The surface our binder covers is a patchwork of helices, strand residues and the loops between them, with greasy side chains lying beside charged and polar ones. It belongs to a STAS/SEC14 domain-containing protein from Haloarculaceae, of which our sequence may be a single domain.

Here is the target: MSAETIEDATNYTIEWDDDIEAIVFTWDEYVSGQTFRDACEALLDAIKRKNASKALTDTRSVNAHDAEDQEWLRNDWMPRALDVGLEYSAIVHPDSVIAEMDVESMMDGADPSGAAPFLTSDVAEARQWLGDQ

And here is the starting binder, a nanobody: QVQLVESGGGSVQAGGSLRLSCAASGYSILNYLIAWFRQAPGKGDERVAVIIPLYGVTNYADSVKGRFTISQDNAKNTVYLQMNSLKPEDTALYYCASLDLGSRSPDDRNWGQGTQVTVSS

Predicted starting complex, target first:
């Protein structure tokens, strides 16, 4: 009811969550190279189509993507996504990764620009954070 | 296989500065969370700073906040710890650890050998 399937591919799923007005991208299989980049282009097209300013990416089911693909994502894809209106990104990682970000006694999320993604291991927390933006 | 090599340790007077390096090989730092730990004599390990290079997200322990800065140079596949306004209590073996961003177990961390920092009054 609150979610619309935009694309359901073998290696990813793209949904629109109408309640929080966000694109929800889920990695279902590990991919690399052109296959990875084609998936990211599908995500960009969905962002454009919905005029979305918010996106949730769930990476819990896959290992870290290849370094060359990650560099392309940072240096090529992300600027284009920002240009089309993406403002807020939440990324869901496994618990072990998020626990390592917590330094004993204090958190210092020191990105004053707000450009850094919101990181969590809990999809419900990610949705709530995006809904508040 | 990820290997981490620390460098930049040494002796310095209180109030001084040092910059530590954590050079990674085998994989790109863009795939990892990188953390700096220290172990002072008679104390347990303390995680003092952490970075996820892919996002540029950082965090710090209260004991070093405002004095230490963690940073990255992706072209050199290296993470740095700039330590300013050093105090004698900062004396410790400093070492880095890495964890793959898709890891589901902290036991998958890779550890460096460490570099000694000694701060004299």
């Amino acid at each position: 009811m609150s979610a619309e399937t935009i694309e359901d591919a073998t290696n990813y799923t793209i949904e629109w969550d109408d309640d929080i007005e966000a694109i929800v991208f889920t990695w279902d299989e590990y991919v690399s190279g052109q296959t990875f980049r084609d998936a990211c282009e599908a995500l960009l097209d969905a962002i454009k189509r919905k005029n979305a300013s918010k996106a949730l990416t769930d990476t819990r089911s896959v290992n870290a993507h290849d370094a060359e693909d990650q560099e392309w994502l940072r240096n090529d894809w992300m600027p284009r996504a920002l240009d089309v209106g993406l403002e807020y990104s939440a990324i869901v990682h496994p618990d072990s990764v998020i626990a390592e970000m917590d330094v004993e006694s204090m958190m210092d999320g020191a990105d004053p620009s707000g450009a850094a993604p919101f990181l969590t291991s809990d999809v419900a927390e990610a949705r709530q954070w995006l809904g508040d933006q | 296989q990820v290997q981490l090599v620390e460098s930049g340790g040494g002796s310095v007077q209180a109030g001084g500065s040092l910059r530590l390096s954590c050079a990674a090989s085998g994989y790109s730092i863009l795939n990892y969370l990188i953390a700096w730990f220290r172990q002072a004599p008679g104390k347990g390990d303390e995680r003092v700073a952490v970075i996820i290079p892919l996002y540029g997200v950082t965090n710090y322990a209260d004991s070093v906040k405002g004095r230490f800065t963690i940073s990255q140079d992706n072209a050199k596949n290296t993470v740095y710890l700039q330590m300013n306004s050093l105090k004698p209590e900062d004396t410790a073996l400093y070492y880095c650890a890495s964890l793959d961003l898709g890891s589901r177990s902290p036991d998958d961390r890779n550890w460096g050998q460490g570099t000694q920092v000694t701060v004299s009054s």

Nothing here is measured at the bench; every structure and every effect on binding is a computational prediction. Residues are numbered sequentially along each chain, without an antibody numbering scheme. We compare each mutant with the parent sequence, the best design up to that point.

We begin with Y55M, which is predicted to lower affinity sharply. The binder's Tyr55, in CDR2, rests against the target's Ile91, His93, Pro117 and Leu119, and hydrogen bonds to His93. With methionine, the binder has no reliable placement. Methionine is greasy enough, so the site probably wants the flat ring, the hydroxyl, or both.

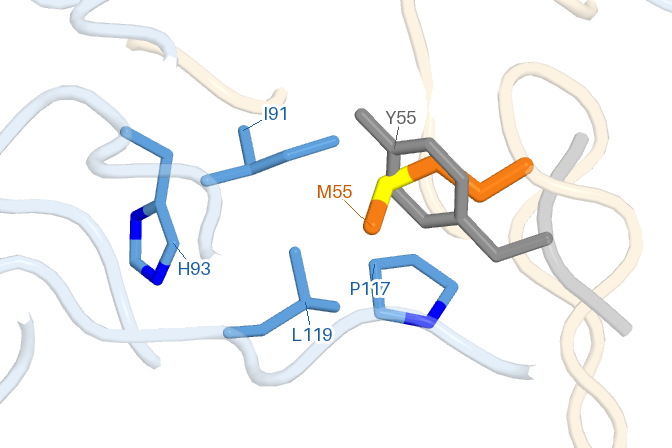
Y55M beside the target's Ile91, His93, Pro117 and Leu119, with the old side chain gray, the new one orange and target residues blue. These views use one predicted model apiece and draw its polar contacts as dashes; the text follows the consensus of the predictions, so the two can differ.

For L33I, Y55F and R104K together, predicted binding deteriorates badly. In the parent sequence, Leu33 of CDR1 lies against the target's Glu100 and Met101, while Arg104 of CDR3 hydrogen bonds to the backbone of the target's Arg60. The mutations look conservative, yet the complex becomes uncertain. Phenylalanine lacks the hydroxyl for the His93 bond, though we cannot blame that alone.

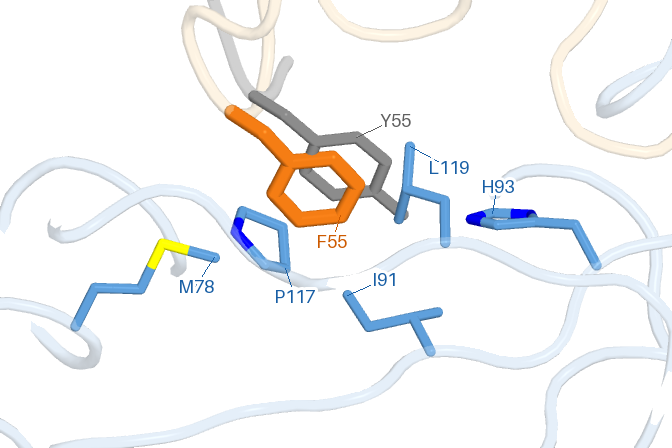
Y55F near the target's Met78, Ile91, His93, Pro117 and Leu119.

The expected consequence of L33K, Y55S and T58N is greatly weakened binding. No dependable arrangement emerges. The binder's Thr58 only grazes the target, so the likelier culprits are a charge introduced beside the target's Met101 and a serine too small to replace the tyrosine ring.

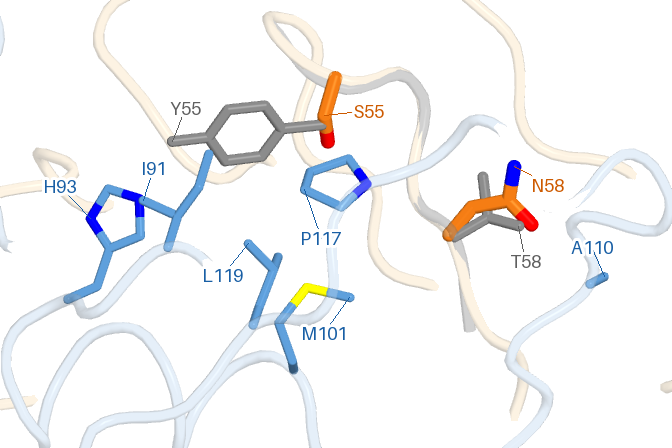
Y55S and T58N, overlaid on the parent's pose, with the target's Ile91, His93, Met101 and Leu119.

The modelled outcome of G102Y is improved engagement of the target. Gly102, in CDR3, merely brushes a target loop. Tyrosine spreads across that region, touching the target's Thr59, Val62, Asn63, Ala64 and His65, and the binder's Asn31 gains a hydrogen bond to the His65 backbone. The ring seems to fill space that glycine leaves empty. This mutant becomes the parent sequence.

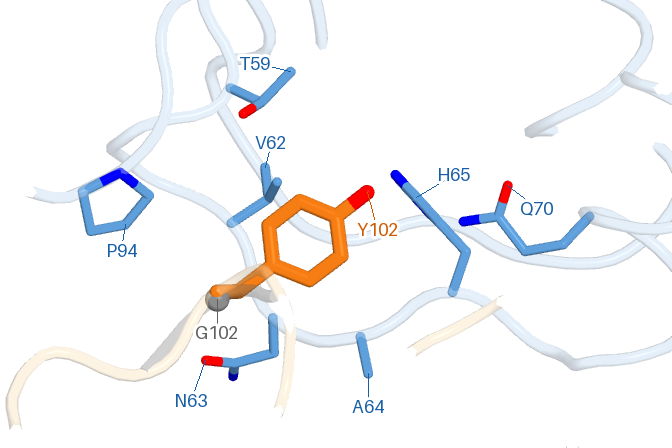
G102Y with the target's Thr59, Val62, Asn63, Ala64 and His65.

L54V comes out as strongly affinity-lowering in the prediction. Leu54, in CDR2, leans on the target's Gln70 and uses its backbone to hydrogen bond with Arg74. With valine, the model cannot settle on a complex. Branching so close to the backbone may disturb this turn, but the contacts do not establish that.

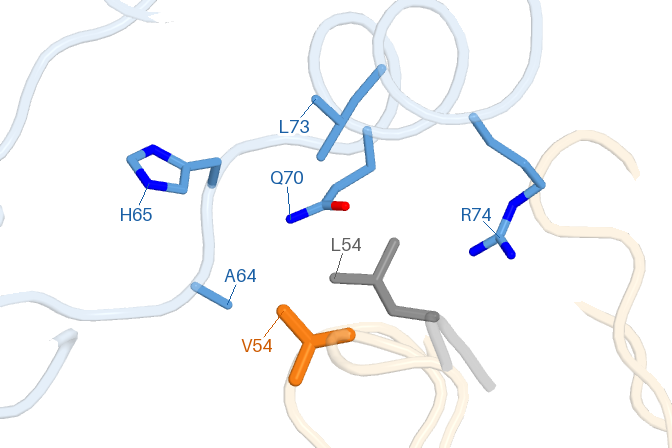
L54V near the target's Gln70, Leu73 and Arg74.

With N31G, R104N and P106T, predicted binding improves. The binder's Asn31 loses its hydrogen bond to the target's Gln70, but glycine still bonds to His65 through its backbone. Asn104 gives up arginine's bond to the target's Arg60 and only skims Pro94, while Thr106 touches Ser96 as proline does.

Nearby, the binder's Tyr32 now rests on the target's His65 and Asp100 hydrogen bonds to it, although Tyr102 loses its packing on Asn63 and Ala64. Perhaps smaller side chains let the loops gather around His65. No single mutation earns the credit, and we carry all three forward.

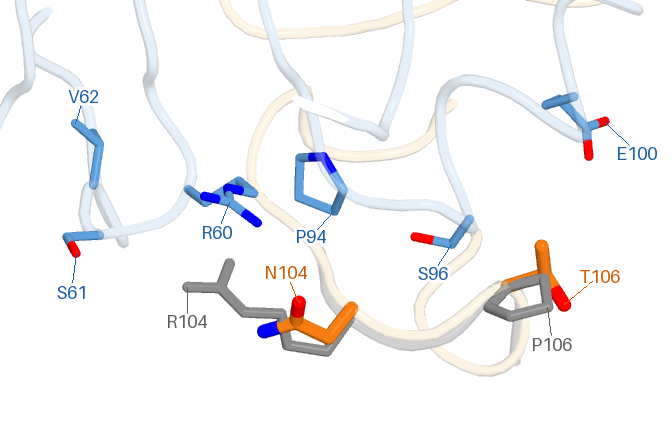
R104N and P106T with the target's Arg60, Pro94, Ser96 and Glu100.

The computed consequence of Y55K and L101I is much weaker binding. Tyr55 now also reaches the target's Met78, and the backbone of the binder's Leu101 hydrogen bonds to His93. The mutant cannot be placed with confidence. Lysine would bring a charge into a largely greasy site, and isoleucine might shift the backbone, so both could disturb the hold on His93.

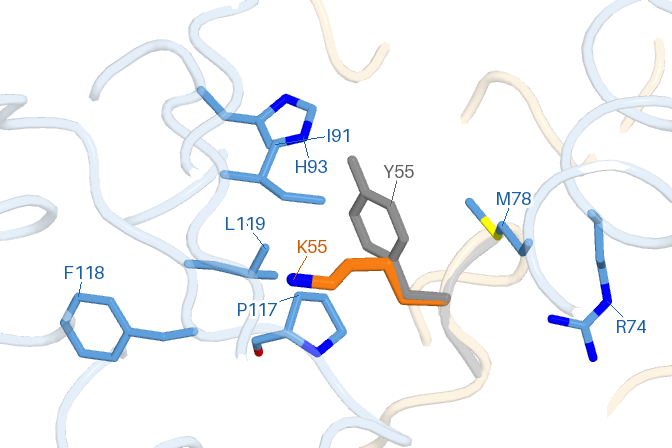
Y55K, overlaid on the parent's pose, with the target's Met78, Ile91, His93, Pro117 and Leu119.

For L54D with R109Y, the predicted outcome is better engagement. In this parent sequence, Leu54 lies against the target's Leu73 and Met78 and bonds through its backbone to Arg74. Aspartate trades these for a hydrogen bond to Gln70. In CDR3, Arg109's salt bridge to the target's Glu100 gives way to a tyrosine that both hydrogen bonds to that glutamate and packs against it.

The binder's Asp100 also draws closer to the target's Ala64 and His65, while Ser28, Leu30 and Tyr55 shed some packing. Given the valine result, position 54 may care more about shape and bonding than greasiness, though the tyrosine could account for the gain. Both mutations join the parent sequence.

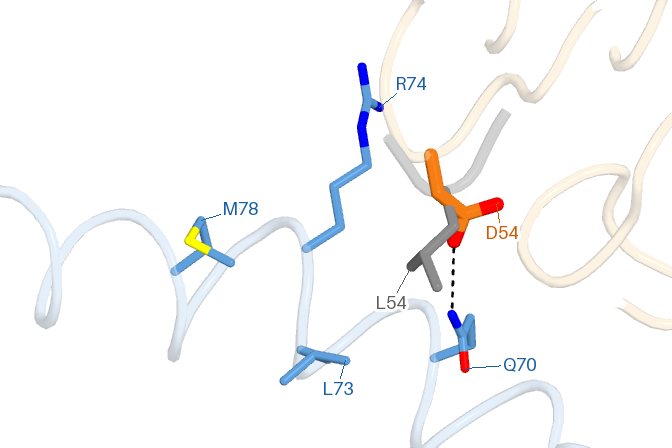
L54D with the target's Gln70, Leu73, Arg74 and Met78.

The mutant carrying Y55F and S105R is predicted to lose a great deal of affinity. No convincing complex forms. Again the hydroxyl that can bond to the target's His93 is gone, but arginine may also crowd the spot where the binder's Ser105 backbone bonds to the target's Ser96. We cannot separate the two.

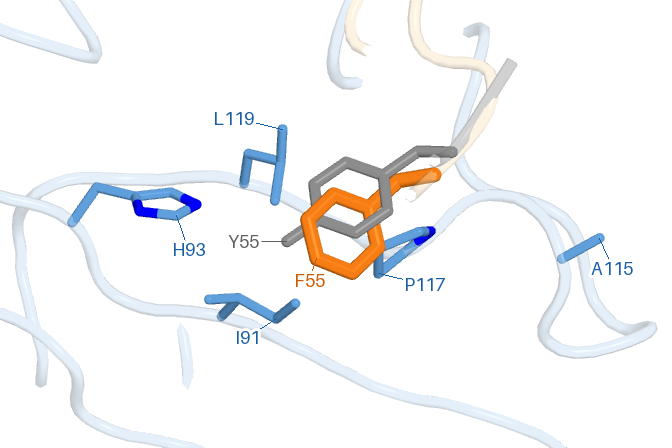
Y55F beside the target's Ile91, His93, Pro117 and Leu119.

With Y109A, modelled binding deteriorates steeply. Where the binder's tyrosine holds the target's Glu100, alanine makes no lasting contact, and the nanobody sits differently on the target. Both arginine and tyrosine can reach that glutamate and donate a hydrogen bond, which suggests this position helps fix the orientation.

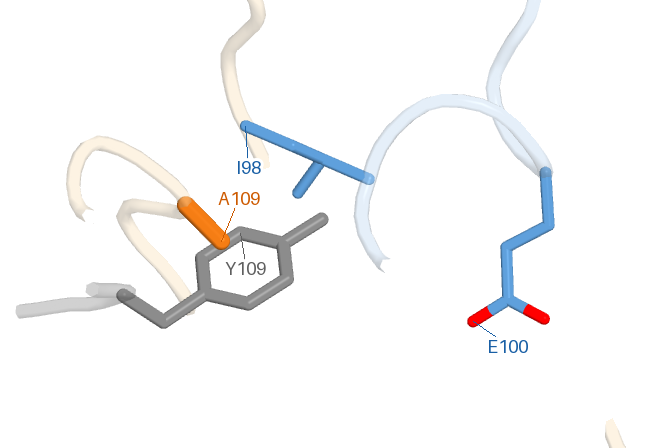
Y109A near the target's Ile98 and Glu100.

The predicted consequence of V50W, L101Y and N104L is severely weakened binding. In the parent sequence, Val50 touches the target's Met101, Leu101 holds His93, and Asn104 now hydrogen bonds to Asn63. The mutant's position is unresolved. Large aromatics may overfill close-fitting sites, and leucine cannot make asparagine's side-chain bond.

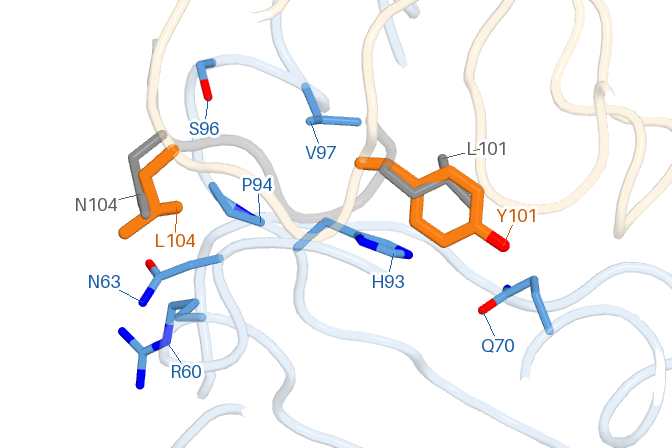
N104L and L101Y, overlaid on the parent's pose, with the target's Asn63, His93 and Pro94.

For I52L, D100N and S103N, the expected outcome is a large loss of engagement. The binder's Ile52 meets the target's Met101, its Asp100 bonds to the side chain and backbone of His65, and its Ser103 backbone bonds to Ser96. We get no trustworthy complex. Asparagine at 100 swaps an acceptor for a donor and removes the charge, which might upset the His65 bonds, but any of these mutations could contribute.

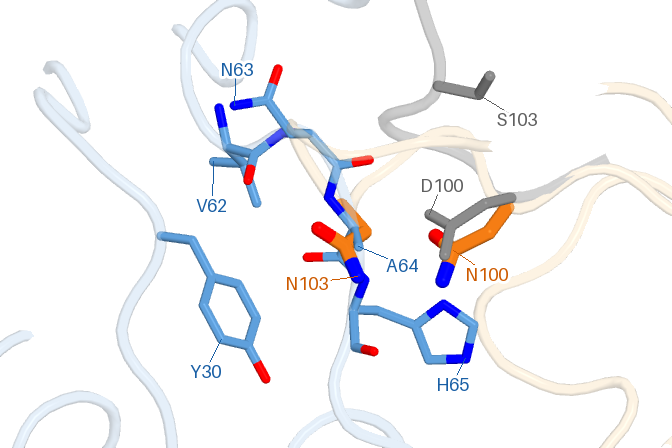
D100N and S103N, overlaid on the parent's pose, with the target's Asn63, Ala64 and His65.

The combination L30R, L33G and Y102F is computed to be heavily affinity-lowering. The binder's Leu30 lies against the target's Glu71 and Arg74, and Tyr102 now hydrogen bonds to Gln70. The mutant finds no clear seat. Plausibly, arginine is repelled by Arg74, glycine uncovers the target's Met101, and phenylalanine forfeits the Gln70 bond.

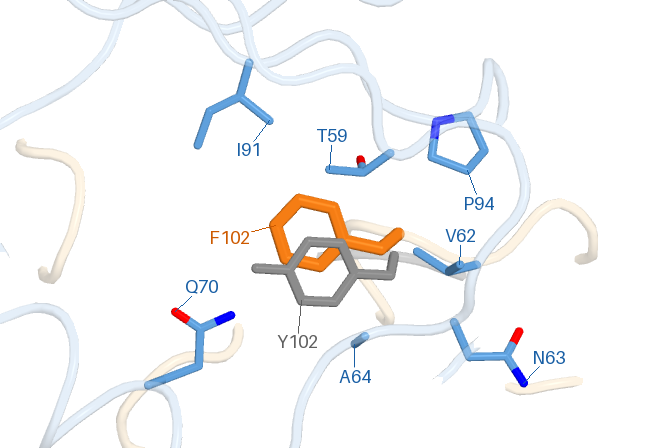
Y102F with the target's Thr59, Val62, Asn63, Ala64 and Gln70.

With G31Y, I52D and Y102T, predicted binding falls far below that of the parent sequence. The placement is again unreliable. Tyrosine may crowd the binder's backbone approach to the target's His65, aspartate puts a charge against Met101, and threonine is too small to cover the loop that Tyr102 spans.

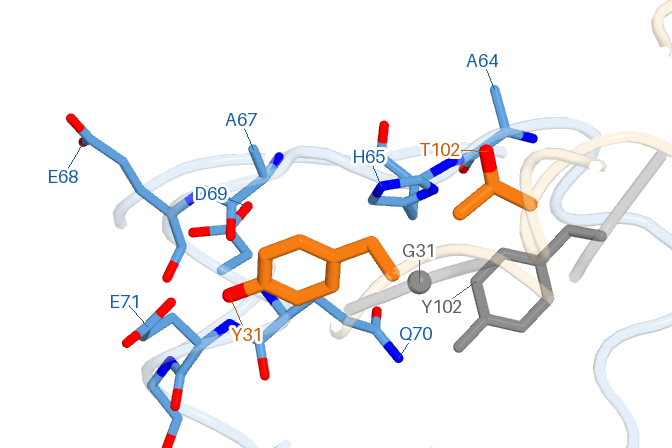
Y102T and G31Y, overlaid on the parent's pose, with the target's Ala64, His65, Gln70 and Glu71.

The modelled consequence of D54R, L101S and Y102I is drastically weakened binding. There is no credible complex to inspect. The binder's Asp54 and Tyr102 both hydrogen bond to the target's Gln70, and this mutant replaces both while trimming the leucine that lies against His93. Those losses could explain the result, though their shares are unknown.

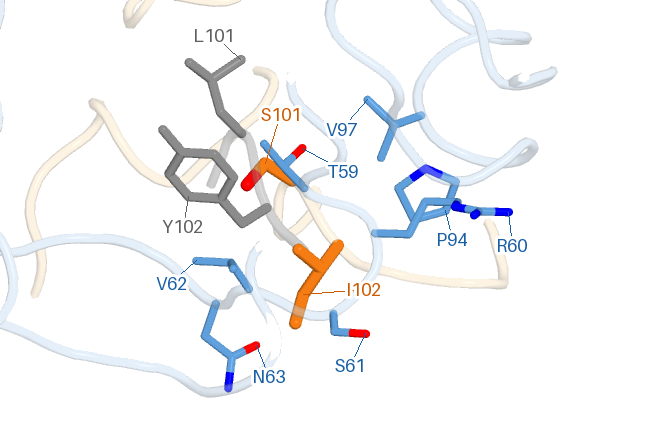
Y102I and L101S with the target's Thr59, Val62, Asn63 and Pro94.

So the best design carries N31G, L54D, G102Y, R104N, P106T and R109Y. Its interface is modelled with confidence, and it is predicted to bind far better than the starting nanobody.

Here is its sequence: QVQLVESGGGSVQAGGSLRLSCAASGYSILGYLIAWFRQAPGKGDERVAVIIPDYGVTNYADSVKGRFTISQDNAKNTVYLQMNSLKPEDTALYYCASLDLYSNSTDDYNWGQGTQVTVSS

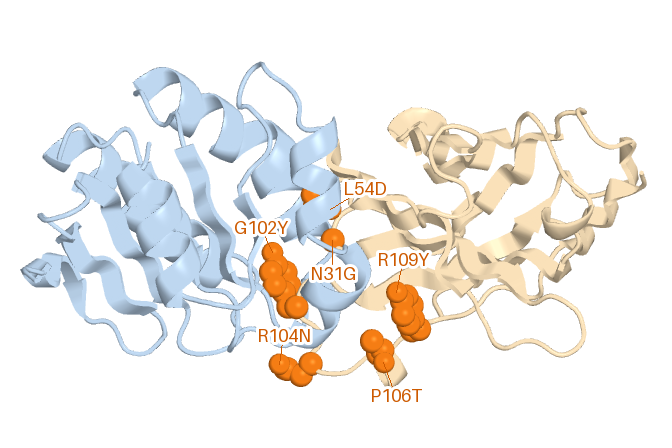
The whole final complex, with the target pale blue, the binder pale orange and side chains that differ from the start as orange spheres.

What does this target want? The predictions favor tyrosine at binder position 55, covering the greasy patch around the target's His93 and bonding to that histidine. They favor another at 102, spanning the target loop from Thr59 to His65, and a long hydrogen-bond donor at 109 for the target's Glu100, which the binder's framework Arg47 also grips. Single mutations support these three choices.

More tentatively, they favor modest aliphatic side chains at binder positions 33, 50 and 52 around the target's Met101, and leucine at 101 against His93. Glycine at 31 and aspartate at 100 suit His65, aspartate at 54 suits Gln70, and asparagine at 104 suits Asn63. They argue against valine at 54, against charge or extra bulk around the target's Met101, and against shrinking the interface tyrosines or stripping their hydroxyls.